A tryptophan sits in the middle of the surface where this binder lands, and a side chain that large and greasy usually wants company. The target is an ASCH domain-containing protein from an unclassified member of the Verrucomicrobiota, and the binder is a nanobody, a single small antibody domain. Each round below makes edits to the best design so far, called the baseline. Everything here, structures and outcomes alike, is computed; nothing has been measured in a laboratory.

Target sequence: MMNKFKSMAIEGYVKNKYPQYFQDGAFSVELNTEAGACRVSATLAGEVAPVAVDVKKYRVVSEGSEKFLEVAEVESDRPWLSAMLRDHLAGRRIPVPSIVAAMLEG

Starting nanobody: EVQLVESGGGLVQAGGSLRLFCAASGFTSSDYDRAWLRQAPGKRREWVALIFIDGKTYYADSVKDRFTISRDNAKNTVSLQMNSLKPEDTAIYFCARLEDFLPDLWGQGTQVTVSS

The predicted pose of the binder on its target:
């Protein structure tokens, strides 16, 4: 229940911040804050085929007042994308607004 | 003006080879991750090959070991060497510039047609 509301809020935030990539409206998140996990499905603008990404483990990290999303474990529906995300996303700290951080934390 | 322009497409027989080029203007190609995608008739664009700033490359399973993405920084280009071409490779090929894993700039595309 709470995860569904938070997922919808994150979806709205992402679509509003990046309308050029998600103008066709296909971005969804299934959040599980107890597990620190989520599933992301996206259809990008330009008629790009849909992708799905499983964030198996994330955490929210604070440095002073700044909040970051750190993805510890990630995989996708395609082996090459899994390899790419492990190489370039895993362990990276992505700045997020405090309200998004609060939603990710539960 | 920031642009990507693809070239090198054409008609080729199955088993043949073709090399595509993507010229970047208005920005330095080597400062960005880059990709090739393709769109077959009636289908959505699919990822073909990526090359990251650190030089790592990634290929869709359907083209792995047949296609090679590379950079020529002196010419500000990215290229796609396509070997052992199959009729299934028939598509419009687009090059892209990536930011945060997402295409933020596309070329117009170049047609590749592989006849059986």
């Amino acid at each position: 229940m709470m995860n569904k509301f938070k997922s919808m809020a994150i979806e709205g935030y992402v679509k509003n911040k990046y309308p050029q990539y998600f103008q066709d409206g296909a971005f969804s998140v299934e959040l599980n804050t107890e597990a620190g996990a989520c599933r992301v499905s996206a259809t990008l603008a330009g008629e790009v085929a849909p992708v799905a990404v499983d964030v198996k483990k994330y955490r929210v990290v604070s440095e002073g007042s700044e909040k970051f999303l750190e993805v510890a474990e990630v995989e996708s529906d395609r082996p090459w994308l899994s390899a790419m995300l492990r190489d370039h996303l895993a362990g990276r700290r992505i700045p997020v607004p405090s309200i998004v951080a609060a939603m990710l934390e539960g | 003006e920031v642009q990507l322009v693809e070239s090198g497409g054409g008609l080729v027989q199955a088993g043949g080879s073709l090399r595509l080029f993507c010229a970047a203007s208005g920005f330095t190609s080597s400062d960005y991750d880059r990709a090739w995608l393709r769109q077959a008739p009636g289908k959505r664009r699919e990822w073909v090959a990526l090359i990251f700033i650190d030089g790592k490359t990634y290929y869709a399973d359907s083209v792995k070991d047949r296609f090679t993405i590379s950079r020529d920084n002196a010419k500000n280009t990215v290229s796609l060497q396509m070997n052992s071409l199959k009729p299934e490779d028939t598509a419009i090929y687009f090059c892209a510039r990536l930011e945060d894993f997402l295409p933020d700039l596309w070329g117009q595309g170049t047609q590749v047609t592989v006849s059986s």

Residues are numbered sequentially along each chain. The target's tryptophan is W80, on a helical stretch with A83, M84, D87 and H88. In the starting model, the binder's second loop, CDR2, covers this helix. L50 rests on W80, F52 sits against M84 and H88, K56 forms a salt bridge with D87, and Y58 touches several of these residues while hydrogen bonding to D87 and H88. The third loop, CDR3, adds F101 against M84, H88 and L89, L102 against Y21 and L44, and a salt bridge from D100 to R92. The nanobody's framework takes the target loop from G46 to A49: L37, W47 and W106 press on V48, Q39 hydrogen bonds to E47, and R44 and R45 hold the loop partly through its backbone.

## Round 1: positions 56 and 101

The edits are K to Q at position 56 and F to Y at position 101. Together they are predicted to impair binding severely, so the baseline stays as it was. K56 pairs its positive charge with the target's D87, while F101 lies against M84, H88 and L89. With both edits in place, the model no longer settles on a reliable placement. Glutamine is neutral and cannot keep the salt bridge, which probably contributes, but the share owed to each edit is unknown.

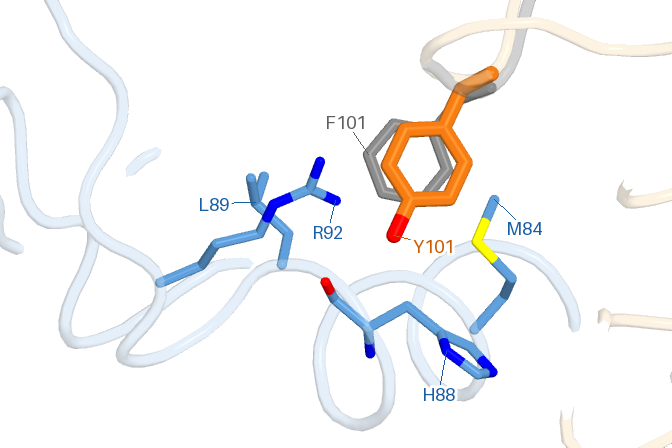
F101Y laid onto the earlier design's pose, with the old side chain in gray, the new one in orange and target residues M84, H88, L89 and R92 in blue. Each close-up shows one of several predicted models, with close polar atoms joined by dashes; only those that persist from model to model count as bonds in the text.

## Round 2: positions 50 and 52

This round pairs L to I at position 50 with F to V at position 52. The modelled interaction gets much weaker, and the edits are dropped. The contacts alone don't explain it: I50 still touches W80 and adds M84, and V52 still reaches M84 and H88. One plausible reason is that valine, smaller than phenylalanine and without a ring, fills the space beside those residues less well.

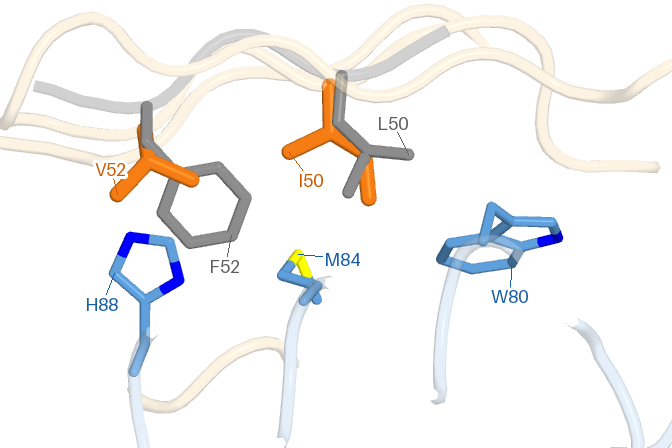
L50I and F52V beside target residues W80, M84 and H88.

## Round 3: positions 33 and 34

Two neighbors in the first loop, CDR1, change: D to N at position 33 and R to M at position 34. The pair is computed to be favorable, and both edits are carried into the new baseline. Neither position has a steady contact with the target before or after, so the interface offers no direct explanation. The edits remove one negative and one positive charge; any benefit may come from within the nanobody itself, though that is a guess.

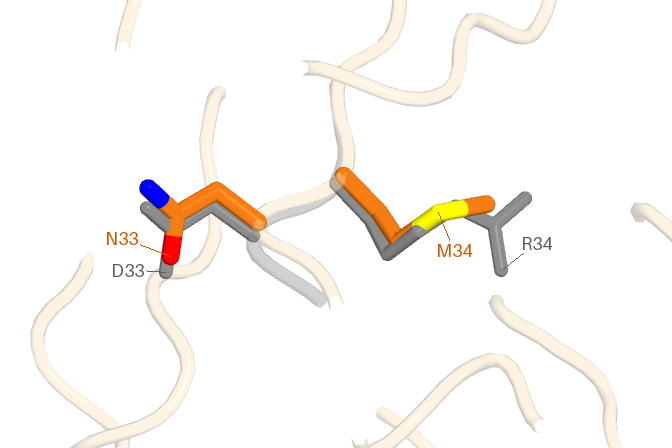
D33N and R34M, with no target residue close enough to be drawn.

## Round 4: positions 50 and 58

Here L becomes K at position 50 and Y becomes N at position 58. The combination is predicted to destabilize the complex strongly, and the baseline is kept. L50 had rested on W80, and Y58 had combined broad contact along A83, M84, D87 and H88 with hydrogen bonds to the last two. The new model gives no dependable view of either replacement. Asparagine is polar but much smaller than tyrosine, so it likely cannot cover the same surface; how much the lysine adds to the loss is unclear.

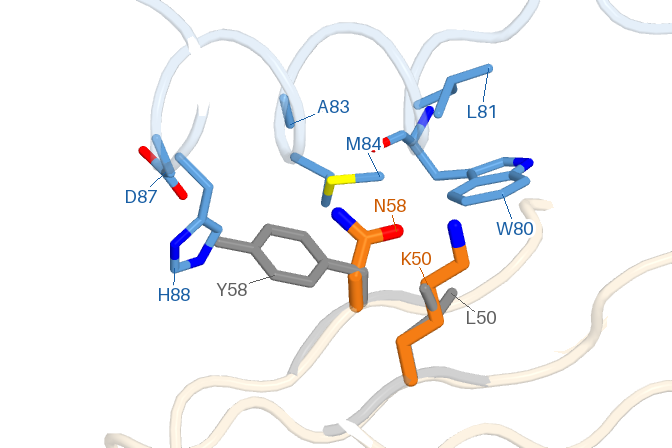
Y58N and L50K laid onto the earlier design's pose, near target residues W80, L81, A83, M84, D87 and H88.

## Round 5: positions 52 and 103

F to R at position 52 is joined by P to F at position 103. The two are expected to hurt badly, and neither is kept. The binder shifts on the target. R52 only grazes D87, while F103, in place of a proline that made slight contact with Y21 and L44, now lies on W80. W47 and Y58 also pick up P79, and Y58 reaches W80. In exchange, L37 loses V48, and Q39 and R44 lose E47. The new aromatic contact perhaps comes at the cost of the framework's grip.

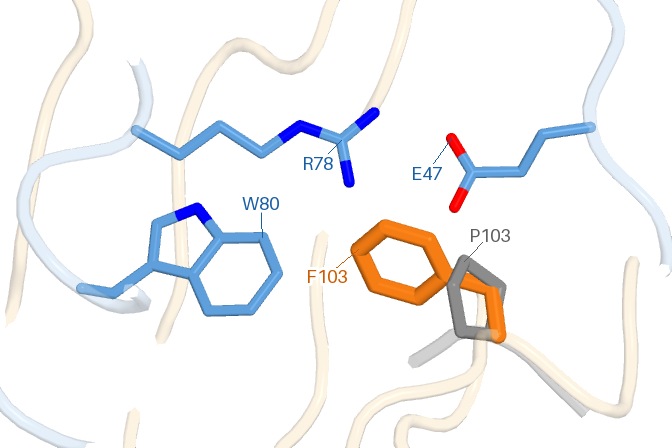
P103F with the old binder laid onto the new pose, near target residues E47, R78 and W80.

## Round 6: positions 59 and 99

The next edits are Y to L at position 59 and E to Q at position 99. Predicted binding is essentially unchanged, and the baseline stays put. Both positions are peripheral: residue 59 brushes W80 and residue 99 brushes Y21, before and after alike. D61 gains contact with P79 and W80, with no visible payoff. Side chains that touch so lightly probably have little to lose when they change.

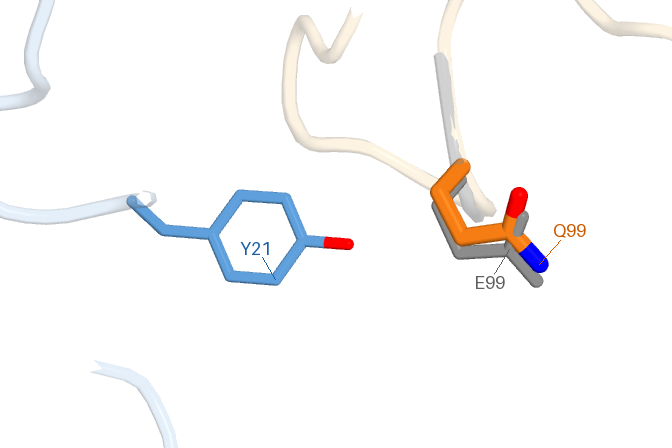
E99Q beside target residue Y21.

## Round 7: positions 101 and 102

Two adjacent CDR3 residues change, F to L at position 101 and L to I at position 102. The modelled interaction becomes far weaker, and both edits are set aside. F101 had covered M84, H88 and L89, while L102 had touched Y21 and L44. The model cannot place the altered loop with any assurance. All the side chains involved are greasy, so hydrophobicity alone seems not to be enough; the loss of the aromatic ring at 101 may matter, but the paired edit clouds the point.

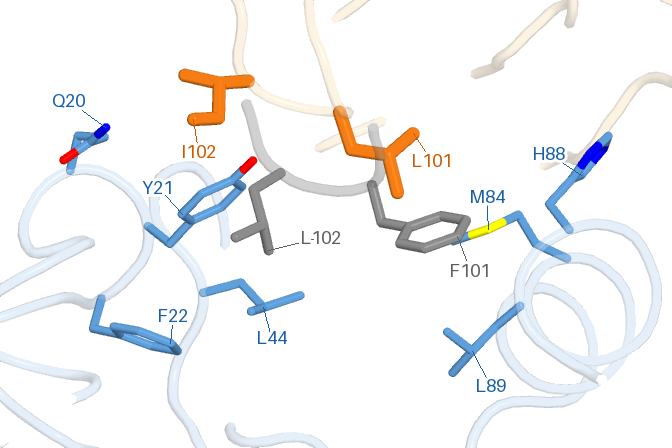
F101L and L102I among target residues Q20, Y21, F22, L44, M84, H88 and L89.

## Round 8: positions 52 and 103

F to K at position 52 comes with P to A at position 103. This pair is computed to be strongly unfavorable, leaving the baseline in place. F52 had been sitting against M84 and H88, whereas P103 had only slight contact with Y21 and L44. No trustworthy arrangement emerges for the variant. Lysine swaps a greasy ring for a charged chain, likely a poor match for M84, although the alanine edit cannot be ruled out as a contributor.

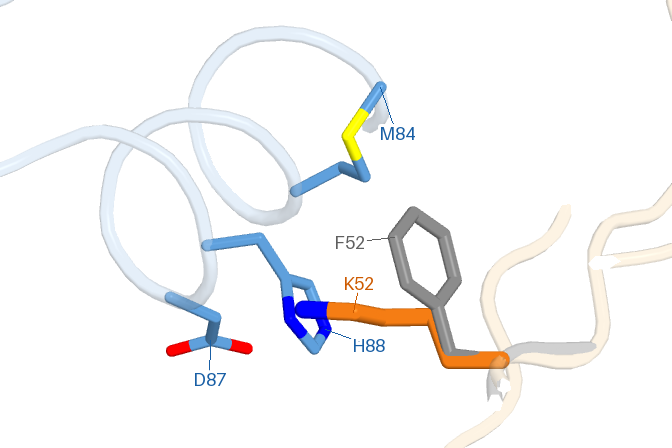
F52K laid onto the earlier design's pose, near target residues M84, D87 and H88.

## Round 9: positions 52 and 102

The edits are F to S at position 52 and L to W at position 102. Together they are predicted to destabilize the complex by a wide margin, and the design reverts to the baseline. One side chain shrinks where F52 had met M84 and H88; the other grows where L102 had met Y21 and L44. The resulting pose is too uncertain to read. Serine is small and polar, so it probably leaves the helix poorly covered, while tryptophan may be too bulky for its spot.

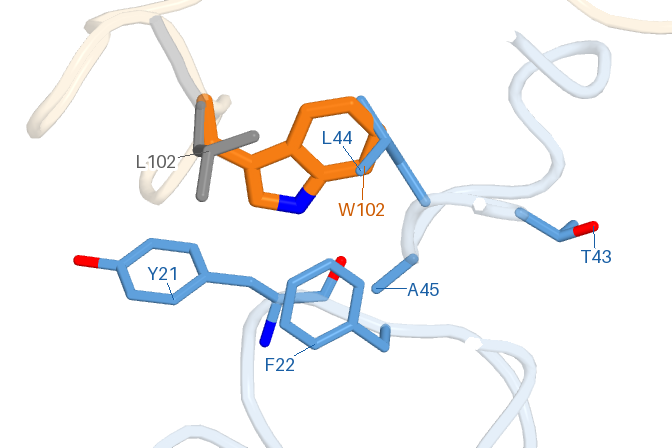
L102W laid onto the earlier design's pose, near target residues Y21, F22, T43, L44 and A45.

## Round 10: positions 58 and 100

Y to F at position 58 meets D to F at position 100. Predicted binding drops sharply, so neither edit survives. Phenylalanine keeps tyrosine's ring but lacks its hydroxyl, and Y58 had hydrogen bonded to D87 and H88. At position 100, the aspartate had formed a salt bridge with R92, which an uncharged ring cannot replace. The model finds no convincing pose. Lost polar pairing is the likely theme, though the round can't say which loss weighs more.

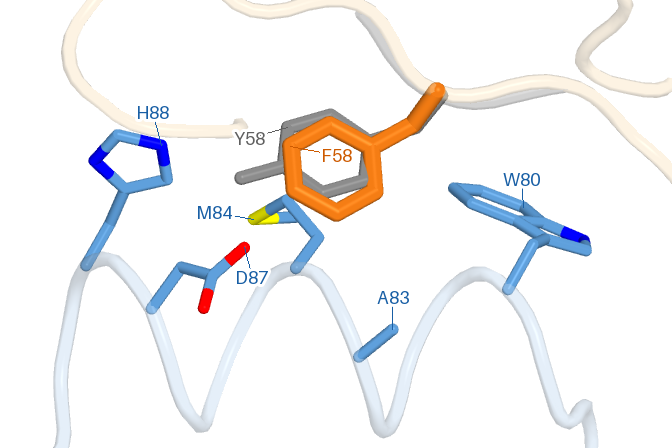
Y58F laid onto the earlier design's pose, near target residues W80, A83, M84, D87 and H88.

## Round 11: positions 52 and 101

Both loop phenylalanines change, F to L at position 52 and F to M at position 101. The result is expected to hurt a great deal, and the baseline holds. These two rings share M84 and H88, with F101 also reaching L89. Leucine and methionine are hydrophobic but flexible and not aromatic, and with both in place the binder's position becomes unclear. It seems that greasy character without a ring is a poor substitute here.

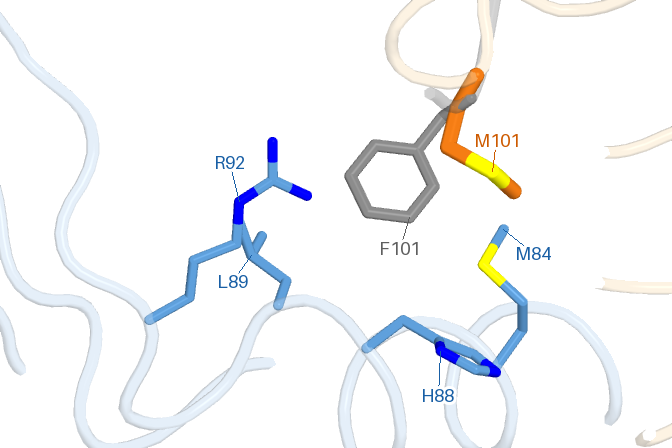
F101M laid onto the earlier design's pose, near target residues M84, H88, L89 and R92.

## Round 12: positions 54 and 58

D becomes Y at position 54, and Y becomes L at position 58. The modelled interaction weakens heavily, and both edits are discarded. D54 had only skimmed H88, while Y58 had been a broad contact that also hydrogen bonded to D87 and H88. Nothing firm can be read from the variant's pose. Leucine can offer grease but no side-chain hydrogen bond, which probably hurts at 58; the effect of the new tyrosine at 54 can't be separated out.

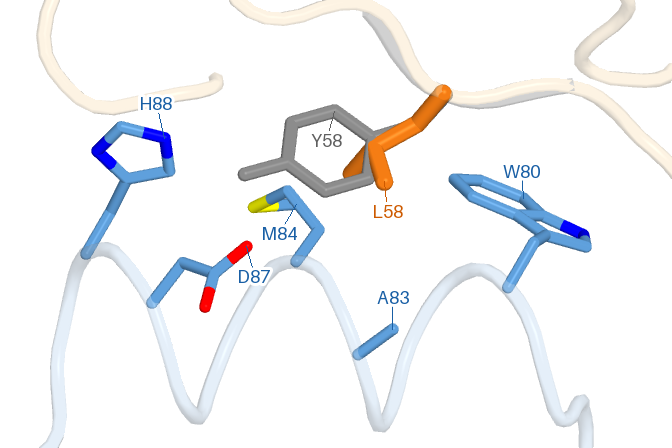
Y58L laid onto the earlier design's pose, near target residues W80, A83, M84, D87 and H88.

## Round 13: positions 53 and 99

The edits here are I to T at position 53 and E to A at position 99. They are predicted to improve binding, and both join the baseline. Position 53 has no steady contact with the target either way. At 99, the glutamate had barely met Y21, but the alanine settles against it, while D104 gives up its own contact with that tyrosine. A small, uncharged side chain may suit the spot beside Y21, though T53 could also be responsible for some of the gain.

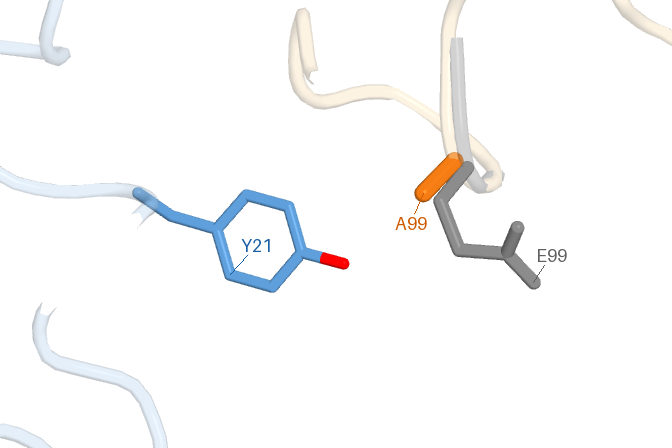
E99A beside target residue Y21.

## Round 14: positions 56 and 101

K to L at position 56 is combined with F to I at position 101. The pair is computed to be unfavorable, clearly though not drastically, and the baseline is unchanged. L56 touches D87 and H88 but gives up the salt bridge to D87. I101 keeps M84 and loses H88 and L89, while D61 gains P79. Trading a charge pair for greasy contact beside an acidic residue is probably a poor bargain, and the narrower reach at 101 may add to it.

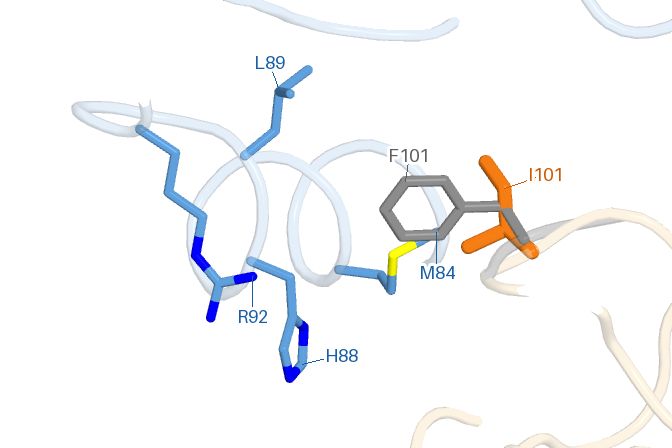
F101I near target residues M84, H88, L89 and R92.

## Round 15: positions 101 and 104

F to H at position 101 arrives with D to E at position 104. Predicted binding suffers a large loss, and the baseline carries on. F101 had lain against M84, H88 and L89; D104 had only a faint contact with Y21. The model offers no secure placement for the new pair. Histidine has a ring, but a more polar one than phenylalanine, which likely fits less well beside M84 and L89. The longer acid at 104 remains a possible contributor.

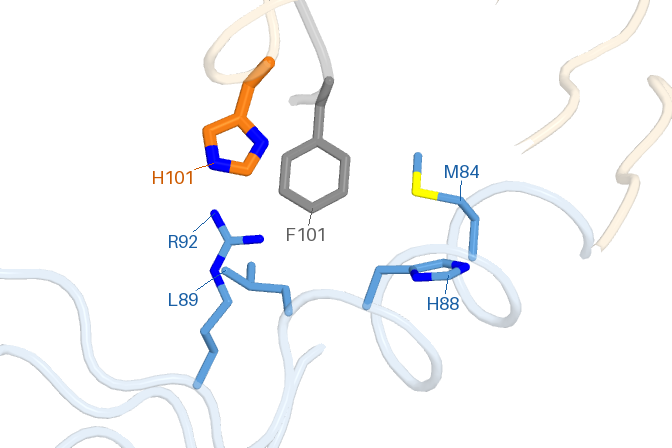
F101H laid onto the earlier design's pose, near target residues M84, H88, L89 and R92.

## Round 16: positions 52 and 101

The edits are F to I at position 52 and F to L at position 101. This is predicted to destabilize the complex greatly, so the baseline remains. Both original rings had contacted M84 and H88, and F101 had added L89. Their aliphatic replacements leave the model without a believable pose. Losing two aromatic rings from the same patch is a reasonable suspect, but the edits were made together and can't be ranked.

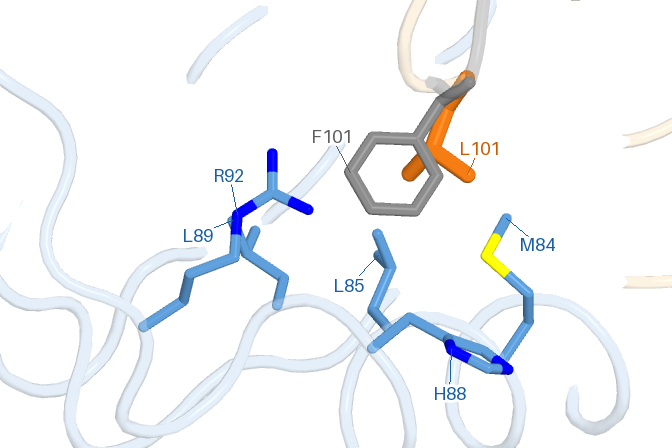
F101L laid onto the earlier design's pose, near target residues M84, L85, H88, L89 and R92.

## Round 17: positions 54 and 99

D to S at position 54 is paired with A to E at position 99, which restores the starting residue there. The modelled interaction gets dramatically weaker, and neither edit is adopted. A99 had been resting on Y21, and D54 had lightly touched H88. The variant's pose is not dependable. Bringing back a larger, charged side chain beside Y21 may hurt, but glutamate was tolerated there in earlier designs, so the serine or the combination may matter more.

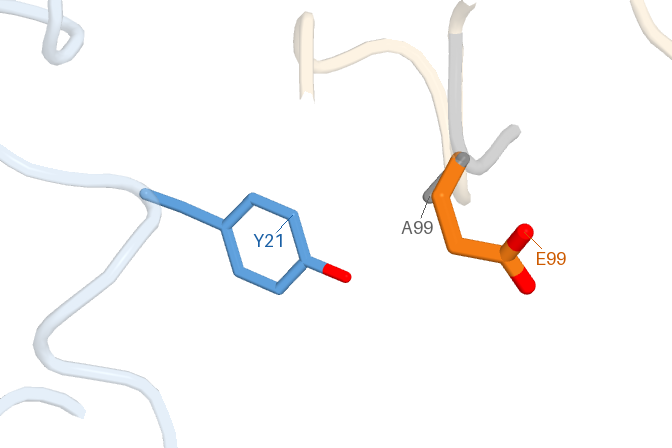
A99E laid onto the earlier design's pose, near target residue Y21.

## Round 18: positions 52 and 99

F changes to H at position 52, and A changes to Y at position 99. Together they are expected to hurt substantially, and the baseline is retained. H52 hydrogen bonds to H88 and rests on it, but loses M84. Y99 meets Y21 only faintly, while D104 regains that residue. Elsewhere, W47 gains a hydrogen bond to E47 and L50 gains M84, yet L37 loses V48, and Q39 and R44 lose E47. The new polar contact evidently doesn't make up for the rest, perhaps because histidine is less greasy than phenylalanine.

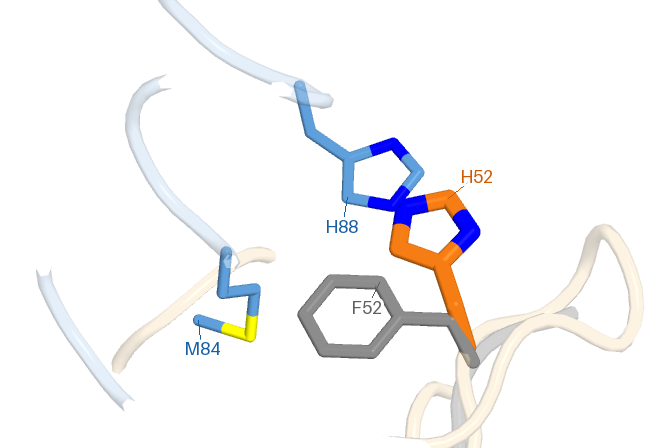
F52H beside target residues M84 and H88.

## Round 19: positions 52 and 101

The edits are F to Y at position 52 and F to Q at position 101. They are computed to be highly unfavorable, and the baseline stands. F52 had met M84 and H88, and F101 had met those two plus L89. The variant has no pose worth interpreting. Tyrosine keeps an aromatic ring, but glutamine brings a polar chain to a largely greasy contact, which is probably costly. Whether tyrosine alone would be accepted at 52 stays open.

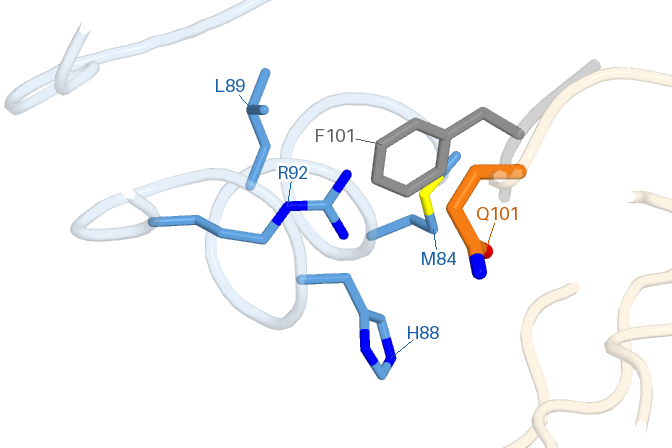
F101Q laid onto the earlier design's pose, near target residues M84, H88, L89 and R92.

## The best design and what the target wants

The overall best is the baseline set in round 13. It differs from the start by D33N, R34M, I53T and E99A, and is predicted to bind better, with moderate confidence in its interface.

Final nanobody: EVQLVESGGGLVQAGGSLRLFCAASGFTSSDYNMAWLRQAPGKRREWVALIFTDGKTYYADSVKDRFTISRDNAKNTVSLQMNSLKPEDTAIYFCARLADFLPDLWGQGTQVTVSS

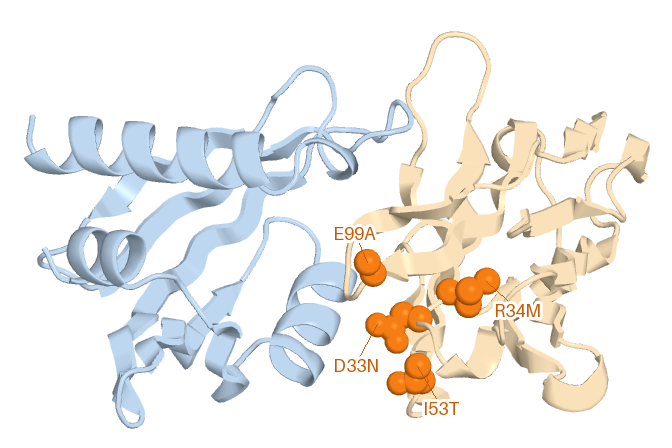
The whole final complex, with the target in pale blue, the binder in pale orange, and the side chains that differ from the start as orange spheres.

The predictions favor keeping phenylalanine at binder positions 52 and 101, against the target's M84 and H88. Every replacement tried at either position came out worse, whether aliphatic, polar, charged or another ring, though always alongside a second edit. Y58 looks similarly valuable: it offers both a ring and hydrogen bonding to D87 and H88, and no substitute held up. Near the target's charges, the favored choices are a positive side chain at 56 for D87 and a negative one at 100 for R92, the latter tested only once.

Leucine remains the best choice seen at 50, near W80, and at 102, near Y21 and L44, again with paired edits blurring the evidence. At 99, beside Y21, small and neutral looks best, while tyrosine and a return to glutamate appeared only in losing pairs. The framework residues gripping the loop from G46 to A49 were never edited, but two losing rounds also lost some of their contacts, so that grip seems worth protecting.

What to avoid is trading the rings at 52 and 101 for merely greasy or polar chains, or giving up the charge pairs for more hydrophobic contact. The gains came instead from positions with little or no contact with the target, a reminder that the edges of an interface can be the safer place to explore.